A minibinder against a bacterial DsbA family protein

The surface covered by the starting binder ran from the exposed edge of a β-sheet, across a neighboring helix, and out to a patch of helices and loops beside the target's pair of cysteines. The target was a DsbA family protein from Pseudomonadota, possibly a single domain of it, and the binder was 83 residues long.

Target sequence: MNDLTLHYLYDPLCGWCYGASPLLAAACEVTGLDVRLHGGGMMTDANRQPVGAGLRHYVMPHDLRIAQLTGQPFGKDYFDGLLRDTSAVFDSAPPTAAVLAAEALDGLGAAMLARIQRAHYVEGRRIAERPVLLELGAELGLGEGFAEAFDACSGEPLRAHFALSLIHI

Starting binder sequence: RRRRRRERLLELLRRIFRVAIRIESPNTVFISFFPVDDGDDPFFFPPFPLSPDGPSISSAELRSLFVLLLQDLIEFAREARRR

Co-folded model of the target and the binder:
Amino acid sequence: MNDLTLHYLYDPLCGWCYGASPLLAAACEVTGLDVRLHGGGMMTDANRQPVGAGLRHYVMPHDLRIAQLTGQPFGKDYFDGLLRDTSAVFDSAPPTAAVLAAEALDGLGAAMLARIQRAHYVEGRRIAERPVLLELGAELGLGEGFAEAFDACSGEPLRAHFALSLIHI
Amino acid sequence: RRRRRRERLLELLRRIFRVAIRIESPNTVFISFFPVDDGDDPFFFPPFPLSPDGPSISSAELRSLFVLLLQDLIEFAREARRR
């Protein structure tokens, strides 16, 4: 039984959201609190960002400042791998669909978000890609049905989710 | 005392993060750690809001204060339900 609903607005590609991830983890352990995650769609559709020198130049000073202020780890494979991988694209939509699917299947939305953030900022993995997200689901033990749930949470349901998040912002 | 602690925590959070907190009703709160109302393009990594000389508080202390904030909000919701 929960006395308070916390609507937590985030984006998987927001460095400050990664900086705050220990606070979300703590919130999920508070008795009487129902935590609900809402993706903001920061880098979707026309706002997707191909990796290149411009993107790296822009995000790296912010990421270093976040690391300094919060102590969150940022990996060499992120700074020197993913951020230099010109074939990669930053796209908030697929990782958000994975969070929704994990929540719908086993109530593991927050765990999936934390795993996605670690995959991105520490391990330098391409979290916009379906095969990568399915691997992360397997690592969390989501089991059978995650791929179907991920596909079901994509497309129009995801667009509806983003639209609702913007109303609450 | 609770009000002063809550105000101090909100100040500390905003010195580290670009955070917005909105209490919609006694039992509903929204929190965002990315800018949602800055008037600029929110989809292109908004300007960094903090100086390099941010607050000297440990990650563990910040987590504890955040939990205390959430517990205060829960108690407020419980009191509102009692009429």

All structures here were models, and every effect on binding was estimated from them without experimental testing.

In the starting model, binder residues N27, V29 and I31 paired through their backbones with target T5, H7 and L9, extending the sheet. Binder F17, F33 and F66 gathered around target L23, while the end of the binder's second helix made salt bridges to target D3. Each trial placed one or more substitutions in the best design so far, which we will call the parent.

Trial 1. With V29S, predicted affinity was far lower. In the parent, binder V29 sat in the pairing strand, its backbone hydrogen-bonded to target T5 and H7 and its side chain against L4 and L6. The serine variant could not be placed reliably on the target. Serine is small, polar and less inclined to form a strand, so it probably weakened both the hydrophobic contact and the pairing.

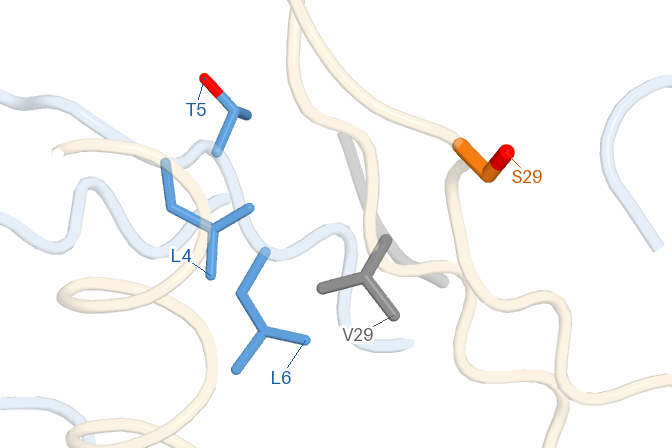
V29S near target L4, T5 and L6, with the variant laid onto the parent's pose, the old side chain in gray, the new one in orange and target residues in blue. Here and below, any dashes link polar atoms that lie close in one sampled model; the discussion ignores those that don't recur across predictions.

Trial 2. F43Y was superior by the score. This binder loop residue had only grazed target M43, and as tyrosine it grazed M42 and N47, while binder F48 lost its contact with target R65. A hydroxyl may suit a partly exposed ring at the rim of an interface, but these light contacts did not explain the gain. F43Y was carried forward.

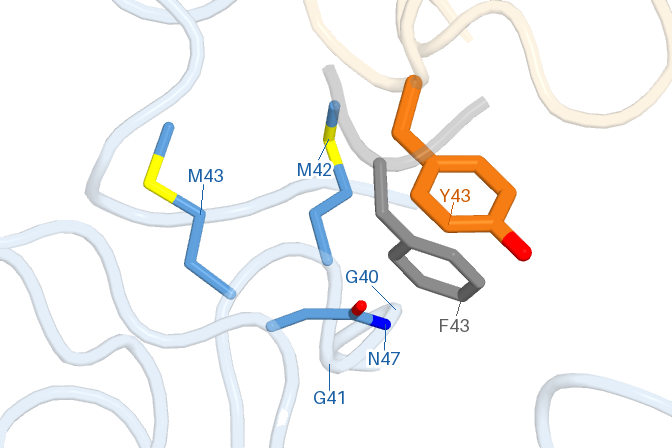
F43Y beside target M42, M43 and N47.

Trial 3. Combining F17E, N27Q and I74V gave a much lower predicted affinity. Binder F17 had lain against target W16, G19, A20 and T70, whereas glutamate found no lasting contact. Q27 kept the backbone bond to target T5, and V74 kept L4 while exchanging D3 for G32 and L33. Replacing a ring with a charge on a largely nonpolar patch seemed the likeliest cause, although it was not tested alone.

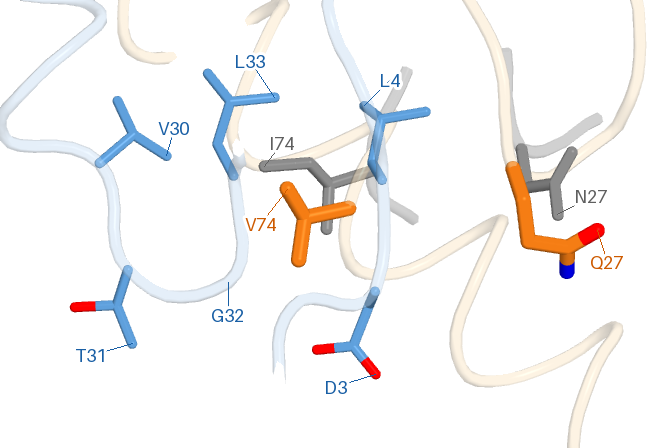
I74V and N27Q, with target D3, L4, V30, T31, G32 and L33.

Trial 4. F30Y, S59P and L70V together raised the predicted affinity. In the binder's pairing strand, Y30 retained the contacts with target H7 and H168, reached L9, and added a hydrogen bond to H168, plausibly through its new hydroxyl. In the second helix, P59 settled against target T70, which serine had only brushed. The shorter V70 kept target L33 but gave up A27, which binder F66 now touched. No variant separated these effects, and all three substitutions entered the parent.

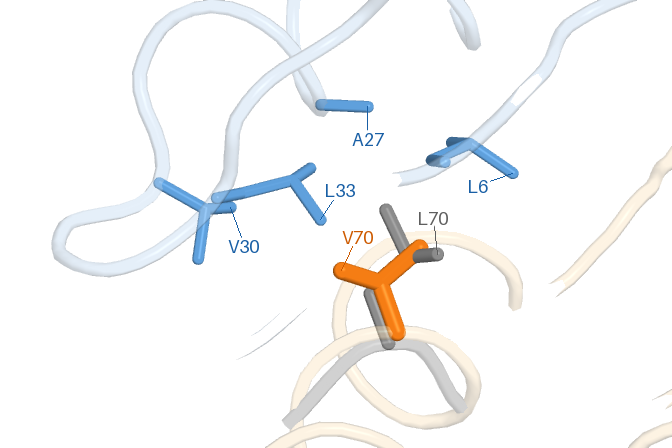
L70V among target L6, A27, V30 and L33.

Trial 5. The variant with P26G, F44M and F66T was far inferior by the score. In the parent, binder P26 had skimmed target L4, F44 had rested on M42 and M43, and F66 had covered L23 and A27. Afterwards no dependable binding arrangement emerged. Threonine would cover much less of that hydrophobic helix face, and glycine might loosen the loop leading into the pairing strand, but the shares of the loss could not be assigned.

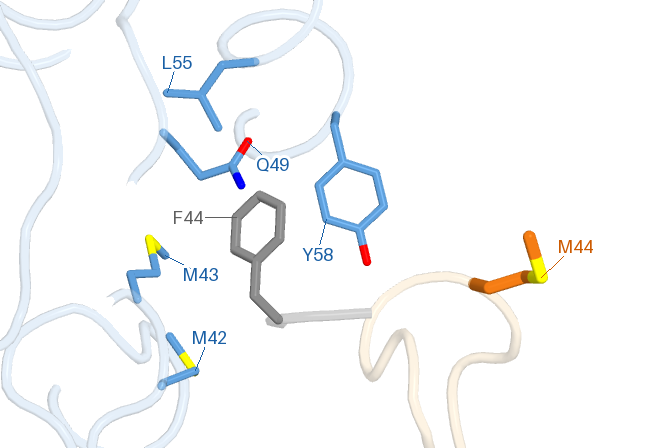
F44M near target M42, M43 and Y58, with the variant laid onto the parent's pose.

Trial 6. N27D left the predicted affinity about the same. This binder loop residue bonded to target T5 through its backbone, and aspartate did so just as asparagine had. A contact made by the main chain would be expected to tolerate such a similar side chain. The parent was kept.

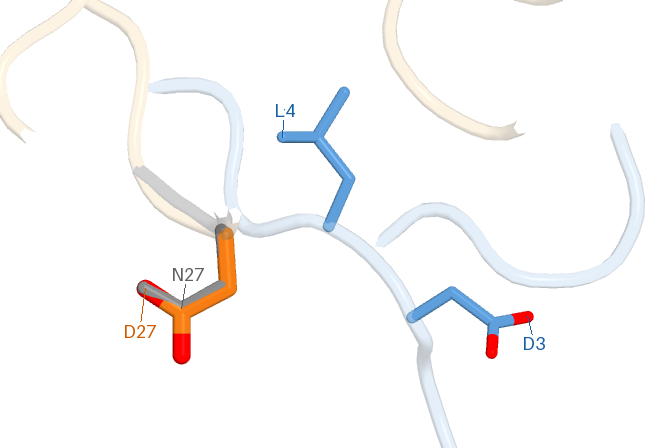
N27D near target D3 and L4.

Trial 7. Predicted affinity fell sharply with F17A, F66V and R81M. Binder F17 had spanned target W16, G19, A20, L23 and T70, F66 had lain on L23 and A27, and R81 had formed a salt bridge with D3. The variant's position on the target was uncertain. Both rings beside L23 had shrunk and a charge pair was no longer possible, so several causes were plausible. Still, the result echoed the earlier losses in trials that replaced F17 or F66.

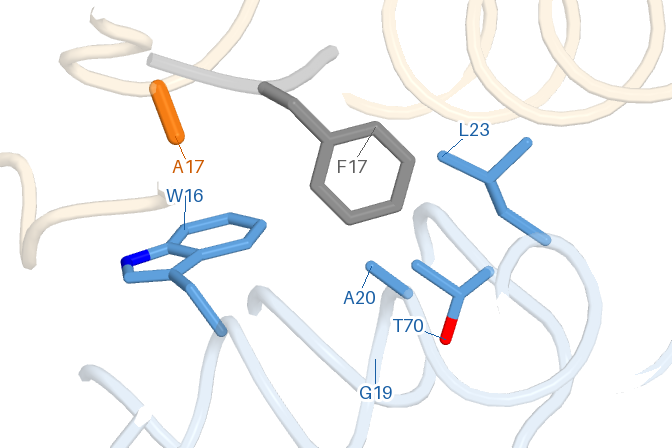
F17A facing target W16, G19, A20, L23 and T70.

Trial 8. F33Y, Y43I and L62D made a design that was greatly inferior by the score. In the parent, binder F33 nestled among target Y8, A20 and L23, Y43 now leaned on Y58, and L62 lightly met L23 and L69. The model offered no trustworthy complex for the variant. A hydroxyl in the site of F33, or a carboxylate near two leucines, could be costly to bury, and the lost ring at position 43 may also have contributed.

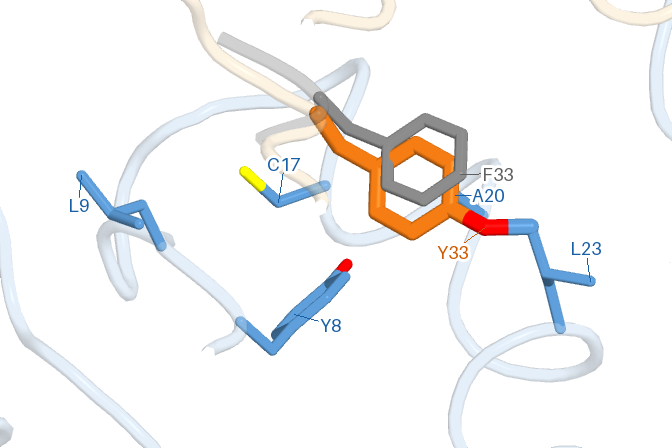
F33Y among target Y8, L9, C17, A20 and L23.

Trial 9. I16V was level with the parent by the score. From the binder's first helix, valine rested on target L69 as isoleucine had, suggesting that the extra carbon was unnecessary. Elsewhere, binder S32 gained a contact with target L9 and F45 lost one with M42. The substitution was not adopted.

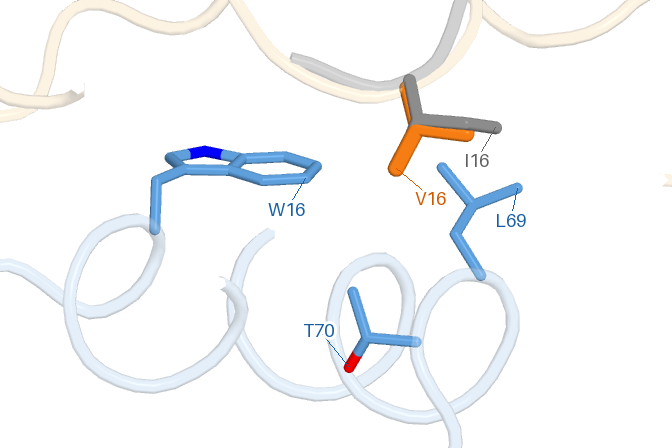
I16V near target W16, L69 and T70.

Trial 10. With I31V, F34M and F44S, predicted affinity was essentially unchanged. Binder V31 preserved the contact with target L6 and the backbone bonds to H7 and L9. M34 stayed on target Y10, C14 and C17, trading G40 for L9 and D11. S44 lost the contacts with target M42 and M43, while binder S32 gained a hydrogen bond to the L9 backbone. Unless these changes offset one another, the ring at position 44 was dispensable, which pointed toward P26G or F66T in trial 5. The parent stayed.

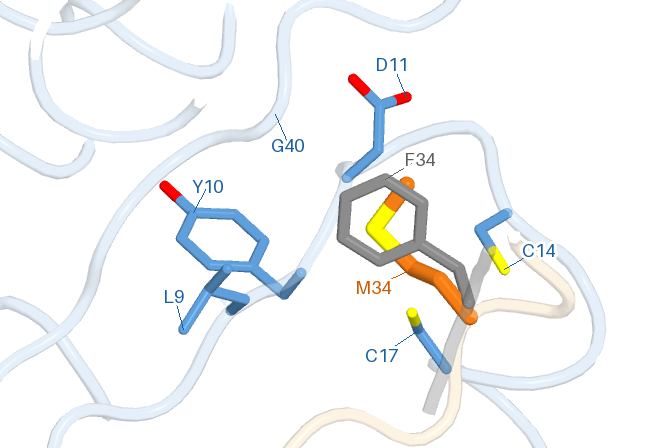
F34M beside target L9, Y10, D11, C14, C17 and G40.

Trial 11. F45I made no appreciable difference to predicted affinity. In this binder loop, phenylalanine had touched target M42, M43 and V59, whereas isoleucine lay against W16 and H62. One hydrophobic contact apparently stood in for another, and the parent was retained.

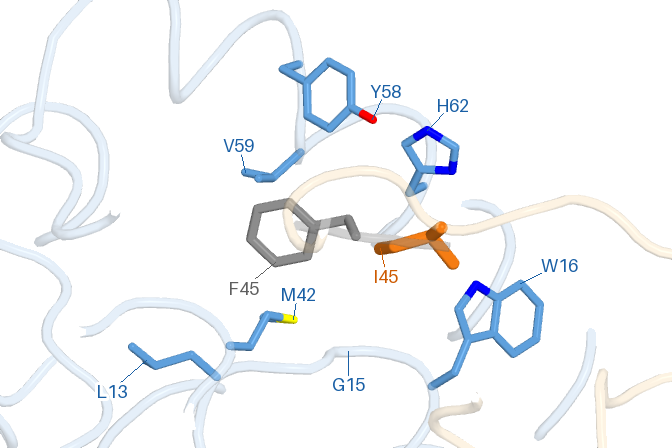
F45I with target W16, M42, Y58, V59 and H62.

Trial 12. For F33M, predicted affinity was far lower. Methionine at this binder position still touched target Y8 and A20 and even gained a backbone hydrogen bond with L9, but it no longer reached L23. Binder I16 also lost target L69, amid other shifts. Because this substitution came alone, it suggested that hydrophobicity was insufficient here and that the site favored the broad, rigid shape of phenylalanine. The tyrosine in trial 8 had kept that shape but added a polar group.

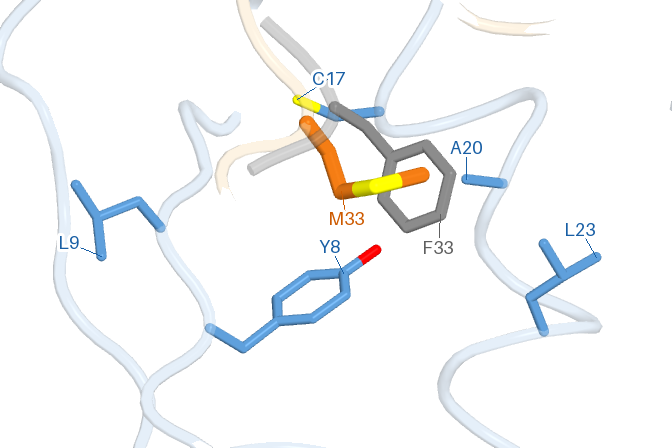
F33M among target Y8, L9, C17, A20 and L23.

Trial 13. The combination of I16V, F48L and I57E was comparable to the parent by the score. Binder V16 again held target L69. F48 had lain along target P61, H62 and R65, but leucine only brushed R65, and position 57 remained at the fringe of L69. Binder D41 gained a hydrogen bond to target Y58, which may have compensated for the lost packing. None of these substitutions was kept.

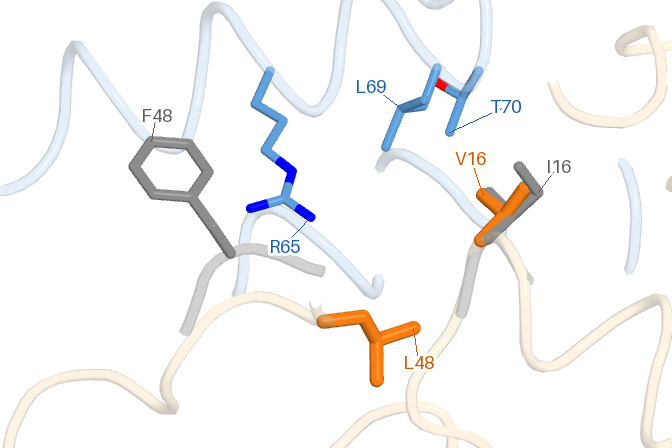
F48L and I16V near target R65, L69 and T70, with the old binder laid onto the new pose.

Trial 14. Predicted affinity held about steady with P52E. Neither proline nor glutamate at this binder loop position made a persistent contact with the target, so the new charge probably faced solvent. The parent was unchanged.

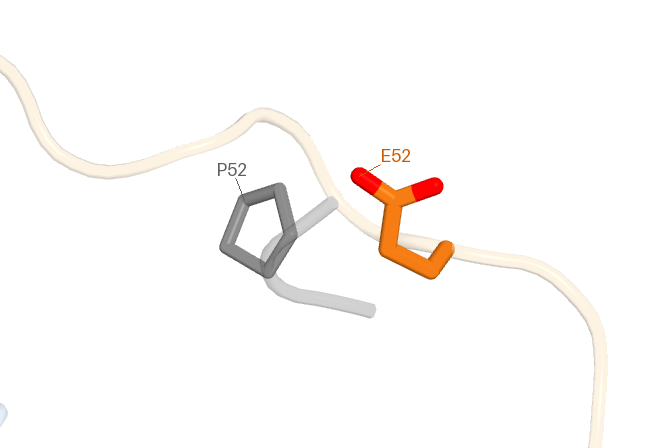
P52E, with the old binder laid onto the new pose and no target residue close enough to be drawn.

Trial 15. R22N, V67A and Q71E together lowered the predicted affinity greatly. From the binder's first strand, R22 had hydrogen-bonded to the backbone of target H168. In the second helix, V67 had touched target A26 and Q71 had grazed V30. No convincing complex was modeled for the variant. Asparagine may have been too short to keep the bond, and alanine would offer less packing, but neither was isolated.

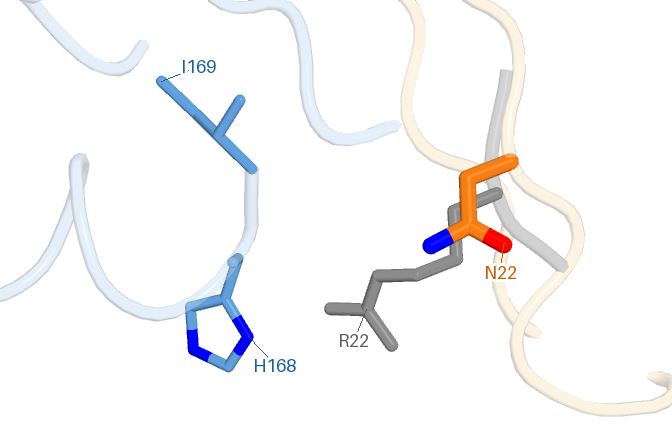
R22N near target H168 and I169.

The best design overall was the one from trial 4, carrying F30Y, F43Y, S59P and L70V. It was far superior to the start by the score, and its interface was modeled with confidence.

Final binder sequence: RRRRRRERLLELLRRIFRVAIRIESPNTVYISFFPVDDGDDPYFFPPFPLSPDGPSISPAELRSLFVLLVQDLIEFAREARRR

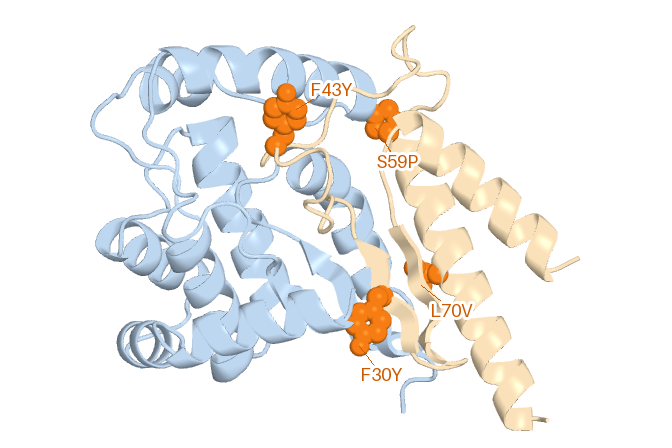
The whole final complex, with the target in pale blue, the binder in pale orange and the side chains that differ from the start as orange spheres.

What the predictions favored against this target was a paired strand beside a cluster of aromatic rings. The strand bonded to target T5, H7 and L9 and needed a hydrophobic side chain such as valine at binder position 29. Around target A20 and L23, the models favored phenylalanine at binder position 33, and probably at 17 and 66, although those two were only changed alongside others. Tyrosine was preferred at binder position 43, while Y30 against target H168, P59 against T70 and V70 against L33 were favored as a group. Binder R22 near target H168, and R78 and R81 near D3, supplied polar contacts whose individual worth remained unresolved.

The models left room for conservative changes at binder positions 16, 27, 31 and 34, and for the replacements tried at 44, 45, 48, 52 and 57. They argued against a small polar residue at position 29, against methionine at 33 and, less directly, against shrinking the rings or introducing charge around target L23.